The target is a helix-turn-helix motif.

Target sequence: MPSPLGDKIRALRKQKKLSLEQLAELTDSSKSYIWELENKDDPKPSAEKIGKIATVLEVTTEFLLTESATTPDEEVLDEAFFRKYKNMSEPDKKKIRKILDAWEDE

Starting minibinder: SPSLIELVRAVFRELFDPRRSPRAKLRAVIRFFMRVIDRIEAGEVSEEELEEAARELRRDMREYRRENGESPRAERRVLRVVELARN

Modelled complex:
């Protein structure tokens, strides 16, 4: 059974439309190493490899390693939104908050 | 690229589709917000367009709630995303 870490890596890789081979190349890893991370039930990646994978997938190492009650797909989407919002300028944050307020019916 | 109004209409088309699972609807909502952010950052959204989209969204949300009641999963997820975005 894939681990939560492996499920997150697979979901993020697919979101970026990367093949196993492409992610392996970008992280100085073999294709089989990435496959094992995604598909084995107790992967033990080094801190160096987790760091490279997190960088390529544009998330923190903490996000990859944190377990959650939600599914990995939902966590990946939440993190992607969070990252985009935090990086917005304050004037642009005000604009998106107008839409958020309309959504929340407050 | 679609306008902000078209993005609102598209996400509510998915929300009103009874064949869509609650999780698929949540994913559509999150992707909607990500696309709105992209449009705002590109400088493609005037204040007038933003106000129109907000009005359309409030209208569609009222209709959704009238027909379906509030979905605890969808609303709880939107609030969680907002809380994460605040921090």
């Amino acid at each position: 059974m894939p681990s939560p870490l492996g499920d997150k890596i697979r979901a993020l890789r697919k979101q970026k439309k990367l093949s196993l081979e492409q992610l392996a190349e970008l992280t100085d890893s073999s294709k089989s190493y990435i496959w094992e991370l995604e598909n084995k039930d107790d992967p033990k990646p080094s801190a160096e490899k987790i760091g490279k994978i997190a960088t390529v997938l544009e998330v923190t190492t903490e996000f990859l390693l944190t377990e959650s009650a939600t599914t990995p797909d939902e966590e990946v989407l939440d993190e992607a939104f969070f990252r985009k919002y935090k990086n917005m300028s304050e004037p642009d944050k005000k604009k998106i908050r107008k839409i958020l307020d309309a959504w929340e019916d407050e | 690229s679609p306008s902000l109004i078209e993005l609102v209409r598209a996400v509510f088309r998915e929300l009103f589709d009874p064949r869509r699972s609650p999780r698929a609807k949540l994913r559509a909502v999150i992707r909607f917000f990500m696309r709105v952010i992209d449009r705002i950052e590109a400088g493609e959204v005037s204040e007038e367009e933003l106000e129109e989209a907000a009005r359309e969204l409030r209208r569609d949300m009222r209709e959704y709630r009238r027909e379906n009641g509030e979905s605890p999963r969808a609303e709880r997820r939107v609030l969680r995303v907002v809380e994460l975005a605040r921090n």

Every structure and every effect on binding described here is computed, not measured.

## Two changes in helix 3

Is A53V/R58P better, worse or a tie? A predicted tie, so the starting sequence remains the working design. Binder residue 53 only grazes the target's I99, as alanine or valine. Proline at 58 keeps arginine's contact with target A102 and adds D105. Proline usually strains a helix, but no net cost shows here.

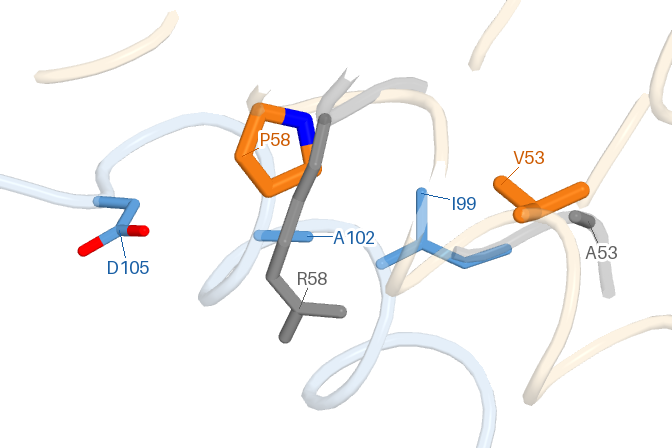
R58P and A53V beside target I99, A102 and D105, with old side chains gray, new ones orange and target residues blue. In every panel, a dashed line is a polar contact in that particular model; the description keeps to bonds found in a majority of the models.

## Positions 33, 41 and 50

Does F33W/E41L/L50R undermine what the working design does well? Yes, the prediction is far worse, with no reliable bound arrangement. Binder F33 had rested against target F81, L100 and W103, E41 against M88, and L50 against K95, K98 and I99. Tryptophan may crowd the first site, and arginine may be repelled by the lysines, but neither is tested alone.

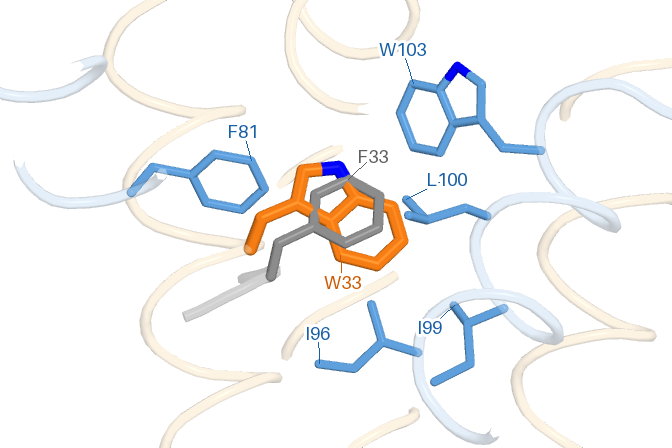
F33W with target F81, I96, I99, L100 and W103.

## Replacing two arginines

Is R23Y/R80L affinity-enhancing, affinity-reducing or affinity-neutral? Neutral, as modelled. Binder residue 23 trades its salt bridge to target E74 for contact with T71, and the binder shifts position. Residue 80 has no stable partner before or after. The E74 bridge appears dispensable.

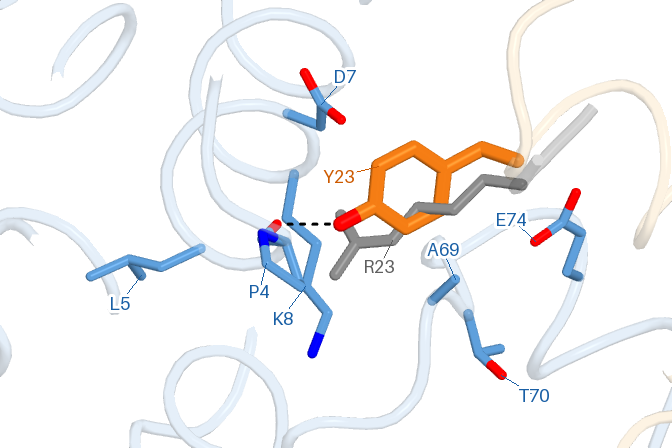
R23Y, with the old binder overlaid on the new pose, near target A69, T70 and E74.

## A tyrosine and a lysine

How does D38Y/V82K compare? It is computed to tie. Binder residue 38 gives up a salt bridge to target K84 but still leans against it. Residue 82 leaves the target's hydrophobic L100 and, as lysine, pairs with acidic D101 and E104. The gains and losses may simply cancel.

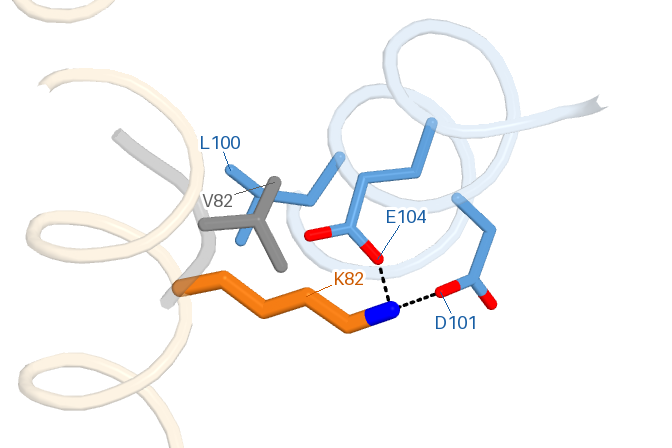
V82K with target L100, D101 and E104.

## Along helix 3

Does L57V/M61R weaken the design? No, it is predicted to build on it, and becomes the working design. The smaller valine at binder position 57 still touches target A102 and W103. Arginine at 61 keeps methionine's contact with W103 and adds a hydrogen bond to its backbone. A long side chain with a positive tip plausibly suits this acidic end of the target, though the substitutions share the credit.

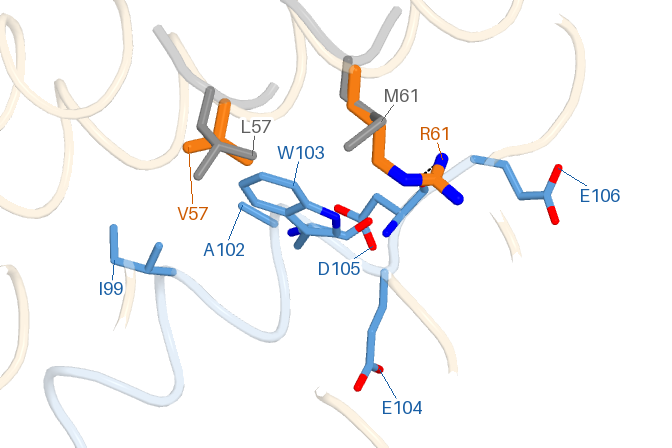
L57V and M61R with target I99 and A102 through E106.

## Positions 32 and 79

What does F32L/L79K do to affinity? It is predicted to reduce it sharply, and no dependable complex emerges. Binder F32 had touched target I99 and W103, and L79 had touched E104. Lysine seems a reasonable neighbor for glutamate, so suspicion falls on the lost aromatic ring, without proof.

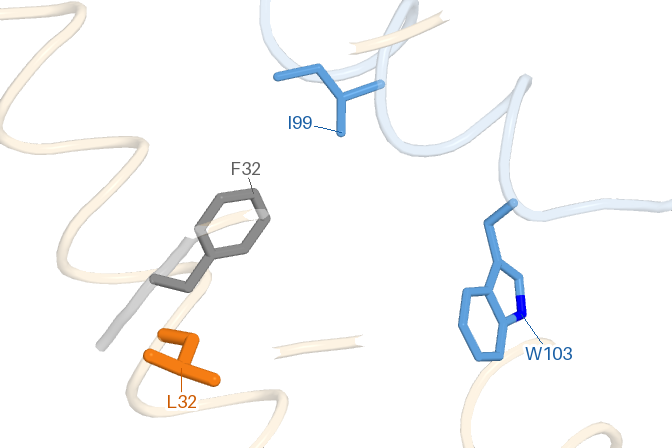
F32L with target I99 and W103.

## An amide and a ring

Is E47N/L79F a gain, a loss or a tie? The prediction is a tie. Binder residue 47 loses its salt bridge to target K98 and only brushes K95, while phenylalanine at 79 moves from E104 to W103. Position 79 seems to tolerate some variety, and the K98 bridge looks optional.

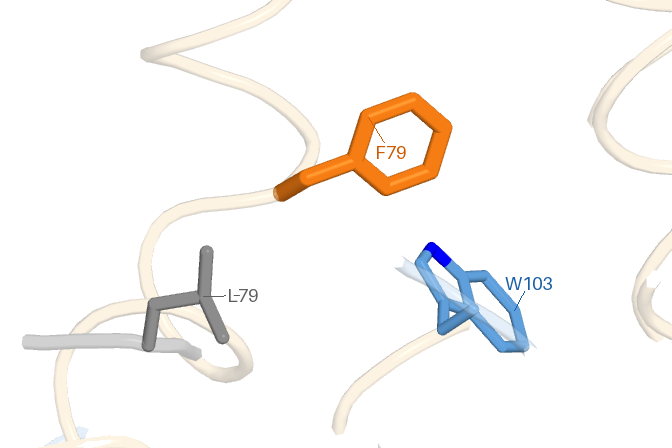
L79F near target W103, with the old binder overlaid on the new pose.

## Arginines to hydrophobes

Does R61F/R80L set the working design back? Yes, it is modelled as worse. Phenylalanine at binder position 61 still meets target W103 but cannot hydrogen-bond to its backbone. Leucine at 80 loses a salt bridge that R80 now makes with target D78. R80L appeared in an earlier tie, which points toward position 61, although that bridge was absent then.

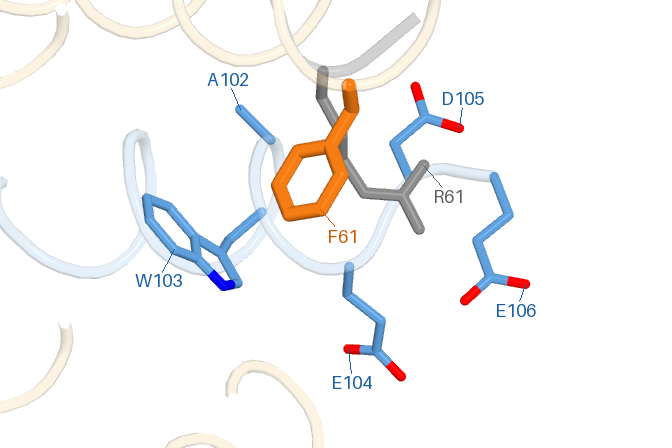
R61F with target A102 through E106.

## Positions 41 and 58

Does E41Y/R58K raise affinity, lower it or leave it alone? It is expected to lower it. Lysine at binder position 58 preserves arginine's contact with target A102 and salt bridge to D105. Tyrosine at 41 loses glutamate's contact with M88 and hardly reaches N87. That makes E41Y the likelier cause.

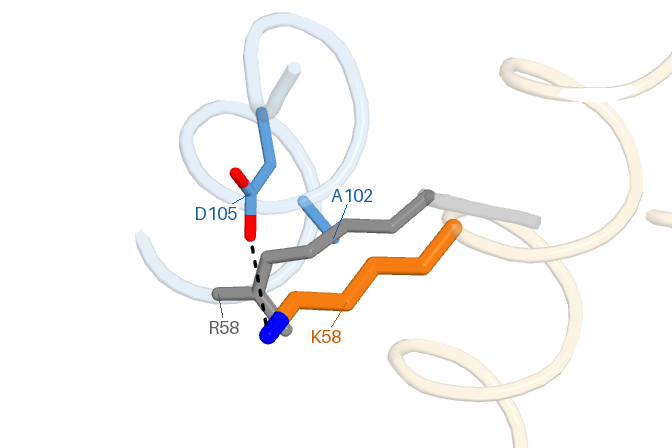
R58K with target A102 and D105.

## Both ends of helix 2

Is R23N/V36W better, worse or level? Far worse, by prediction. Binder R23 now only skims target T71, so asparagine has little to lose. Valine at 36 had nestled against target I96, whereas tryptophan meets I99 instead. The large ring probably fits poorly among the helix's hydrophobic contacts.

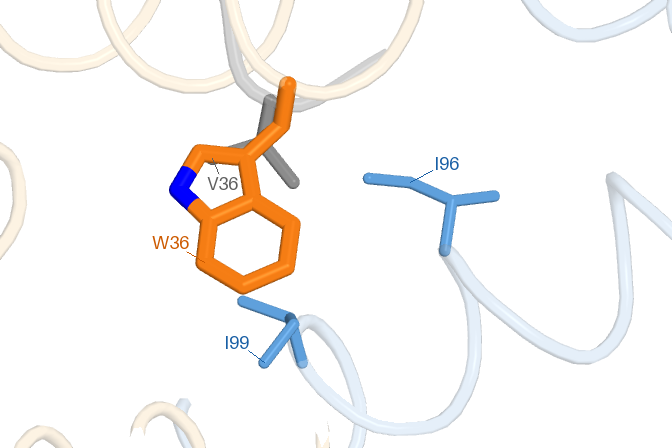
V36W near target I96 and I99, with the old binder overlaid on the new pose.

## A proline and an isoleucine

Does R61P/V78I undercut the working design? Yes, the computed result is worse. Proline at binder position 61 loses both the contact and the backbone hydrogen bond with target W103, and may disturb helix 3. Isoleucine at 78 reaches W103 where valine had no lasting partner, but that apparently does not compensate.

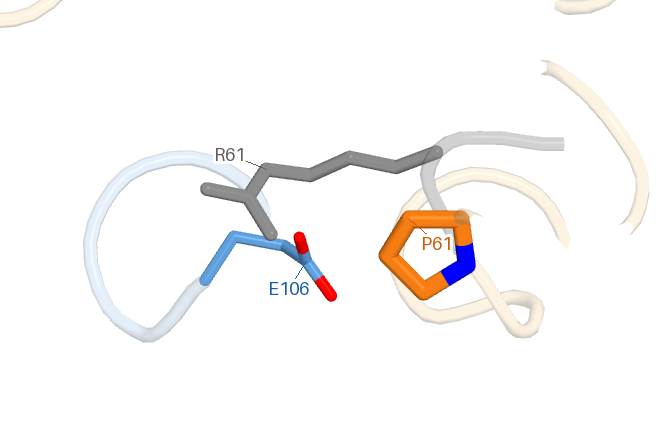
R61P near target E106, with the old binder overlaid on the new pose.

## Moving an aromatic ring

Which way does F33M/V82Y move affinity? Down, in the model. Methionine at binder position 33 keeps target F81 and L100 and picks up I96, but lets go of I99 and W103. Tyrosine at 82 retains L100, reaches E104 and hydrogen-bonds to D101. Since 82 gains partners, the loss of phenylalanine's broad, flat face is the more plausible problem.

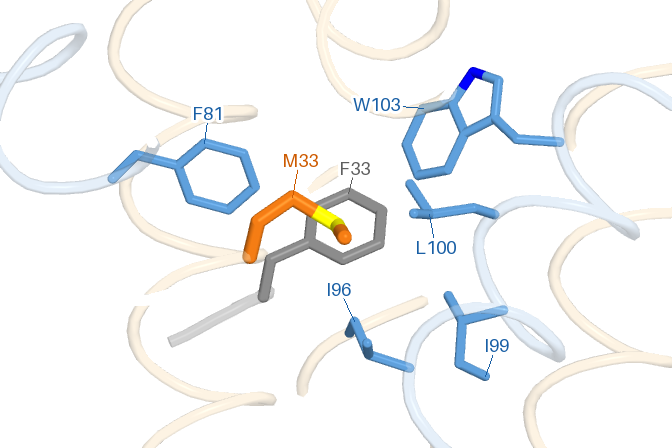
F33M with target F81, I96, I99, L100 and W103.

## Two rings and an acid

Is M34F/I37Y/A85D a win, a loss or a draw? A large predicted loss. Binder residue 34 still touches target A80, F81 and K84, and residue 37 still touches F81, K84, Y85, M88 and I96. Aspartate at binder position 85 stays against target Y85 and gains a salt bridge to K93. Elsewhere, binder L15 loses target W103. The contacts hardly explain so large a drop; crowding or a partly buried charge might.

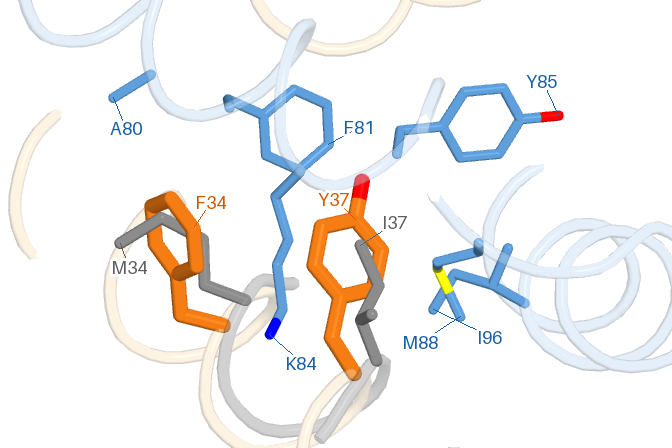
I37Y and M34F with target A80, F81, K84, Y85, M88 and I96.

## Positions 47 and 81

Does E47N/V81P erode the design? No, it is predicted to keep pace. Binder residue 47 again gives up its bridge to target K98. Proline at 81 loses valine's contacts with target D78 and F81, and binder R80 loses its bridge to D78. The contacts do not show why this costs so little.

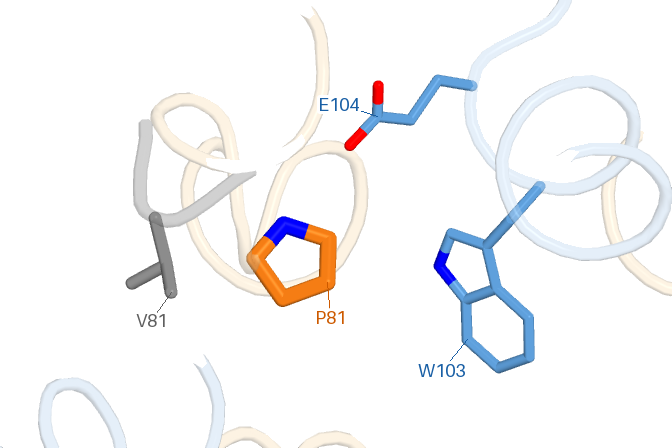
V81P, with the old binder overlaid on the new pose and target W103 and E104 drawn.

## A leucine and a lysine

Is V36L/V78K enhancing, reducing or neutral for affinity? It is computed to be neutral. Leucine at binder position 36 keeps target I96 and adds I99, while residue 78 has no persistent contact either way. Position 36 seems to accept modest growth, unlike the jump to tryptophan.

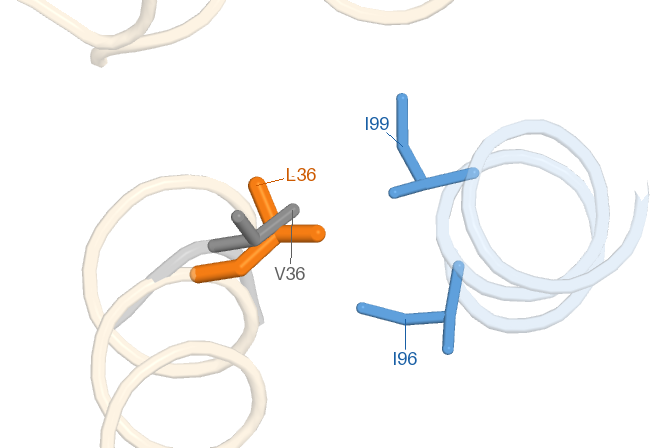
V36L with target I96 and I99.

## Across helices 3 and 4

Is A54I/L79R/V81I better, worse or a tie? Better, as predicted, and all three substitutions enter the working design. Alanine at binder position 54 scarcely reached the target, but isoleucine settles against K98 and I99. Arginine at 79 goes beyond leucine's simple contact with E104, lying along L100 and forming salt bridges to D101 and E104. Isoleucine at 81 adds target F82 to D78 and F81. Fuller packing and matched charges could both contribute.

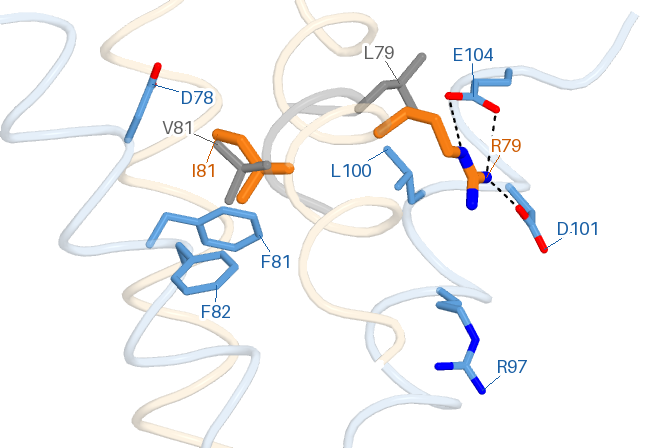
V81I and L79R with target D78, F81, F82, L100, D101 and E104.

## Rearranging charge on helix 4

Does E75A/R86D undermine those gains? No, it is predicted to extend them, and is carried forward. Binder E75 had touched target L100, W103 and E104; alanine keeps only W103 and removes a negative charge beside E104. Binder R86 had no regular partner, whereas aspartate sits against target Y85, hydrogen-bonds to it and pairs with R97. Both substitutions plausibly improve the charge match. The binder's loop also engages, with S71 hydrogen-bonding to target D105 and P72 touching W103.

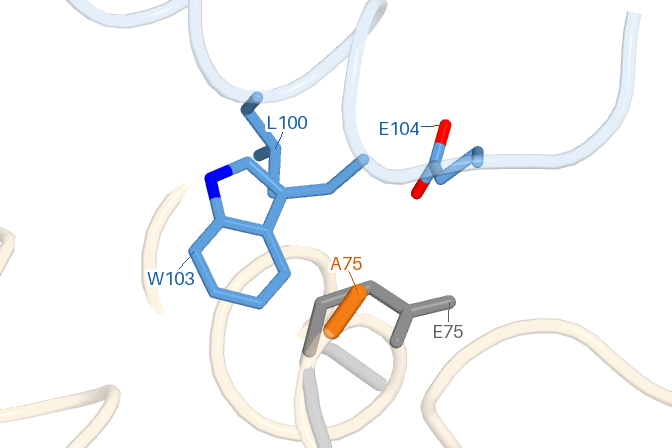
E75A with target L100, W103 and E104.

## Positions 11 and 61

How does V11M/R61Y affect affinity? It is modelled as reducing it. Binder residue 11 touches target W103 either way. Tyrosine at 61 keeps W103 and E104 and moves the backbone hydrogen bond from A102 to W103, but loses arginine's salt bridge to E106. Binder F32 and F33 also lose W103. A hydrogen bond alone seems unable to replace arginine, though V11M may contribute.

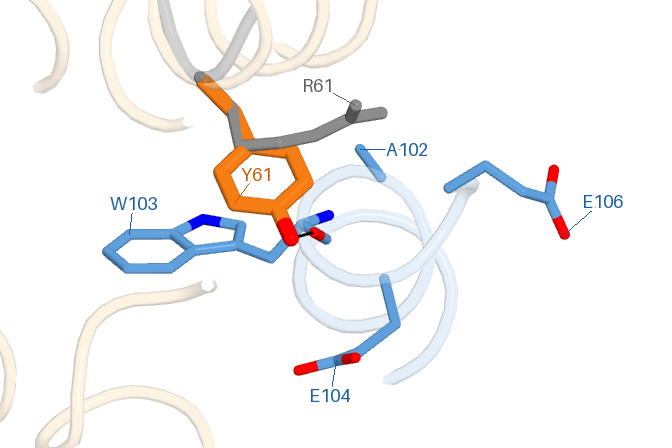
R61Y near target A102, W103, E104 and E106, with the old binder overlaid on the new pose.

## What this target wants

The best design carries A54I/L57V/M61R/E75A/L79R/V81I/R86D. It is predicted to bind far better than the start, with a confidently modelled interface.

Final sequence: SPSLIELVRAVFRELFDPRRSPRAKLRAVIRFFMRVIDRIEAGEVSEEELEEAIREVRRDRREYRRENGESPRAARRVRRIVELADN

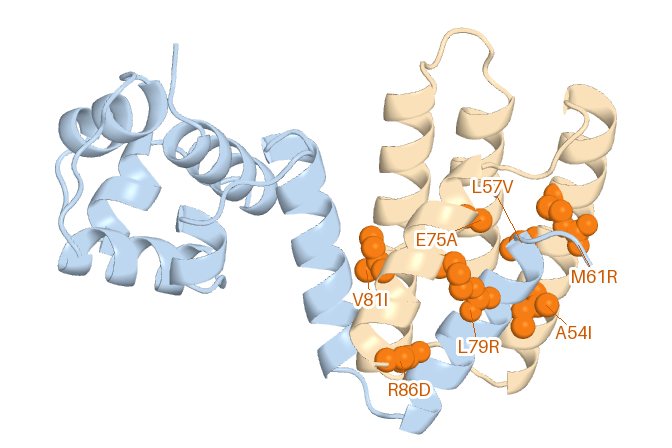
The final complex, target pale blue and binder pale orange, with side chains that differ from the start as orange spheres.

The predictions favor a closely fitted hydrophobic center against target F81, I96, I99, L100 and W103. Binder helix 2 supplies much of it, with phenylalanines at 32 and 33, methionine at 34, valine or leucine at 36 and isoleucine at 37. Isoleucines at 54 and 81 extend that surface, while binder V11, F12, L15 and V57 help surround target W103.

Around the center, they favor matched charges: binder arginines at 61 and 79 for the target's acidic D101, E104 and E106, a small neutral residue at 75, and aspartate at 86 facing target Y85 and R97. The outlying salt bridges from binder positions 23, 38 and 47 appear negotiable.

They disfavor bulkier rings at binder positions 33, 34, 36 and 37, losing the rings at 32 and 33, and replacing E41 or R61. Because every variant combines substitutions, these preferences for single positions remain inferences.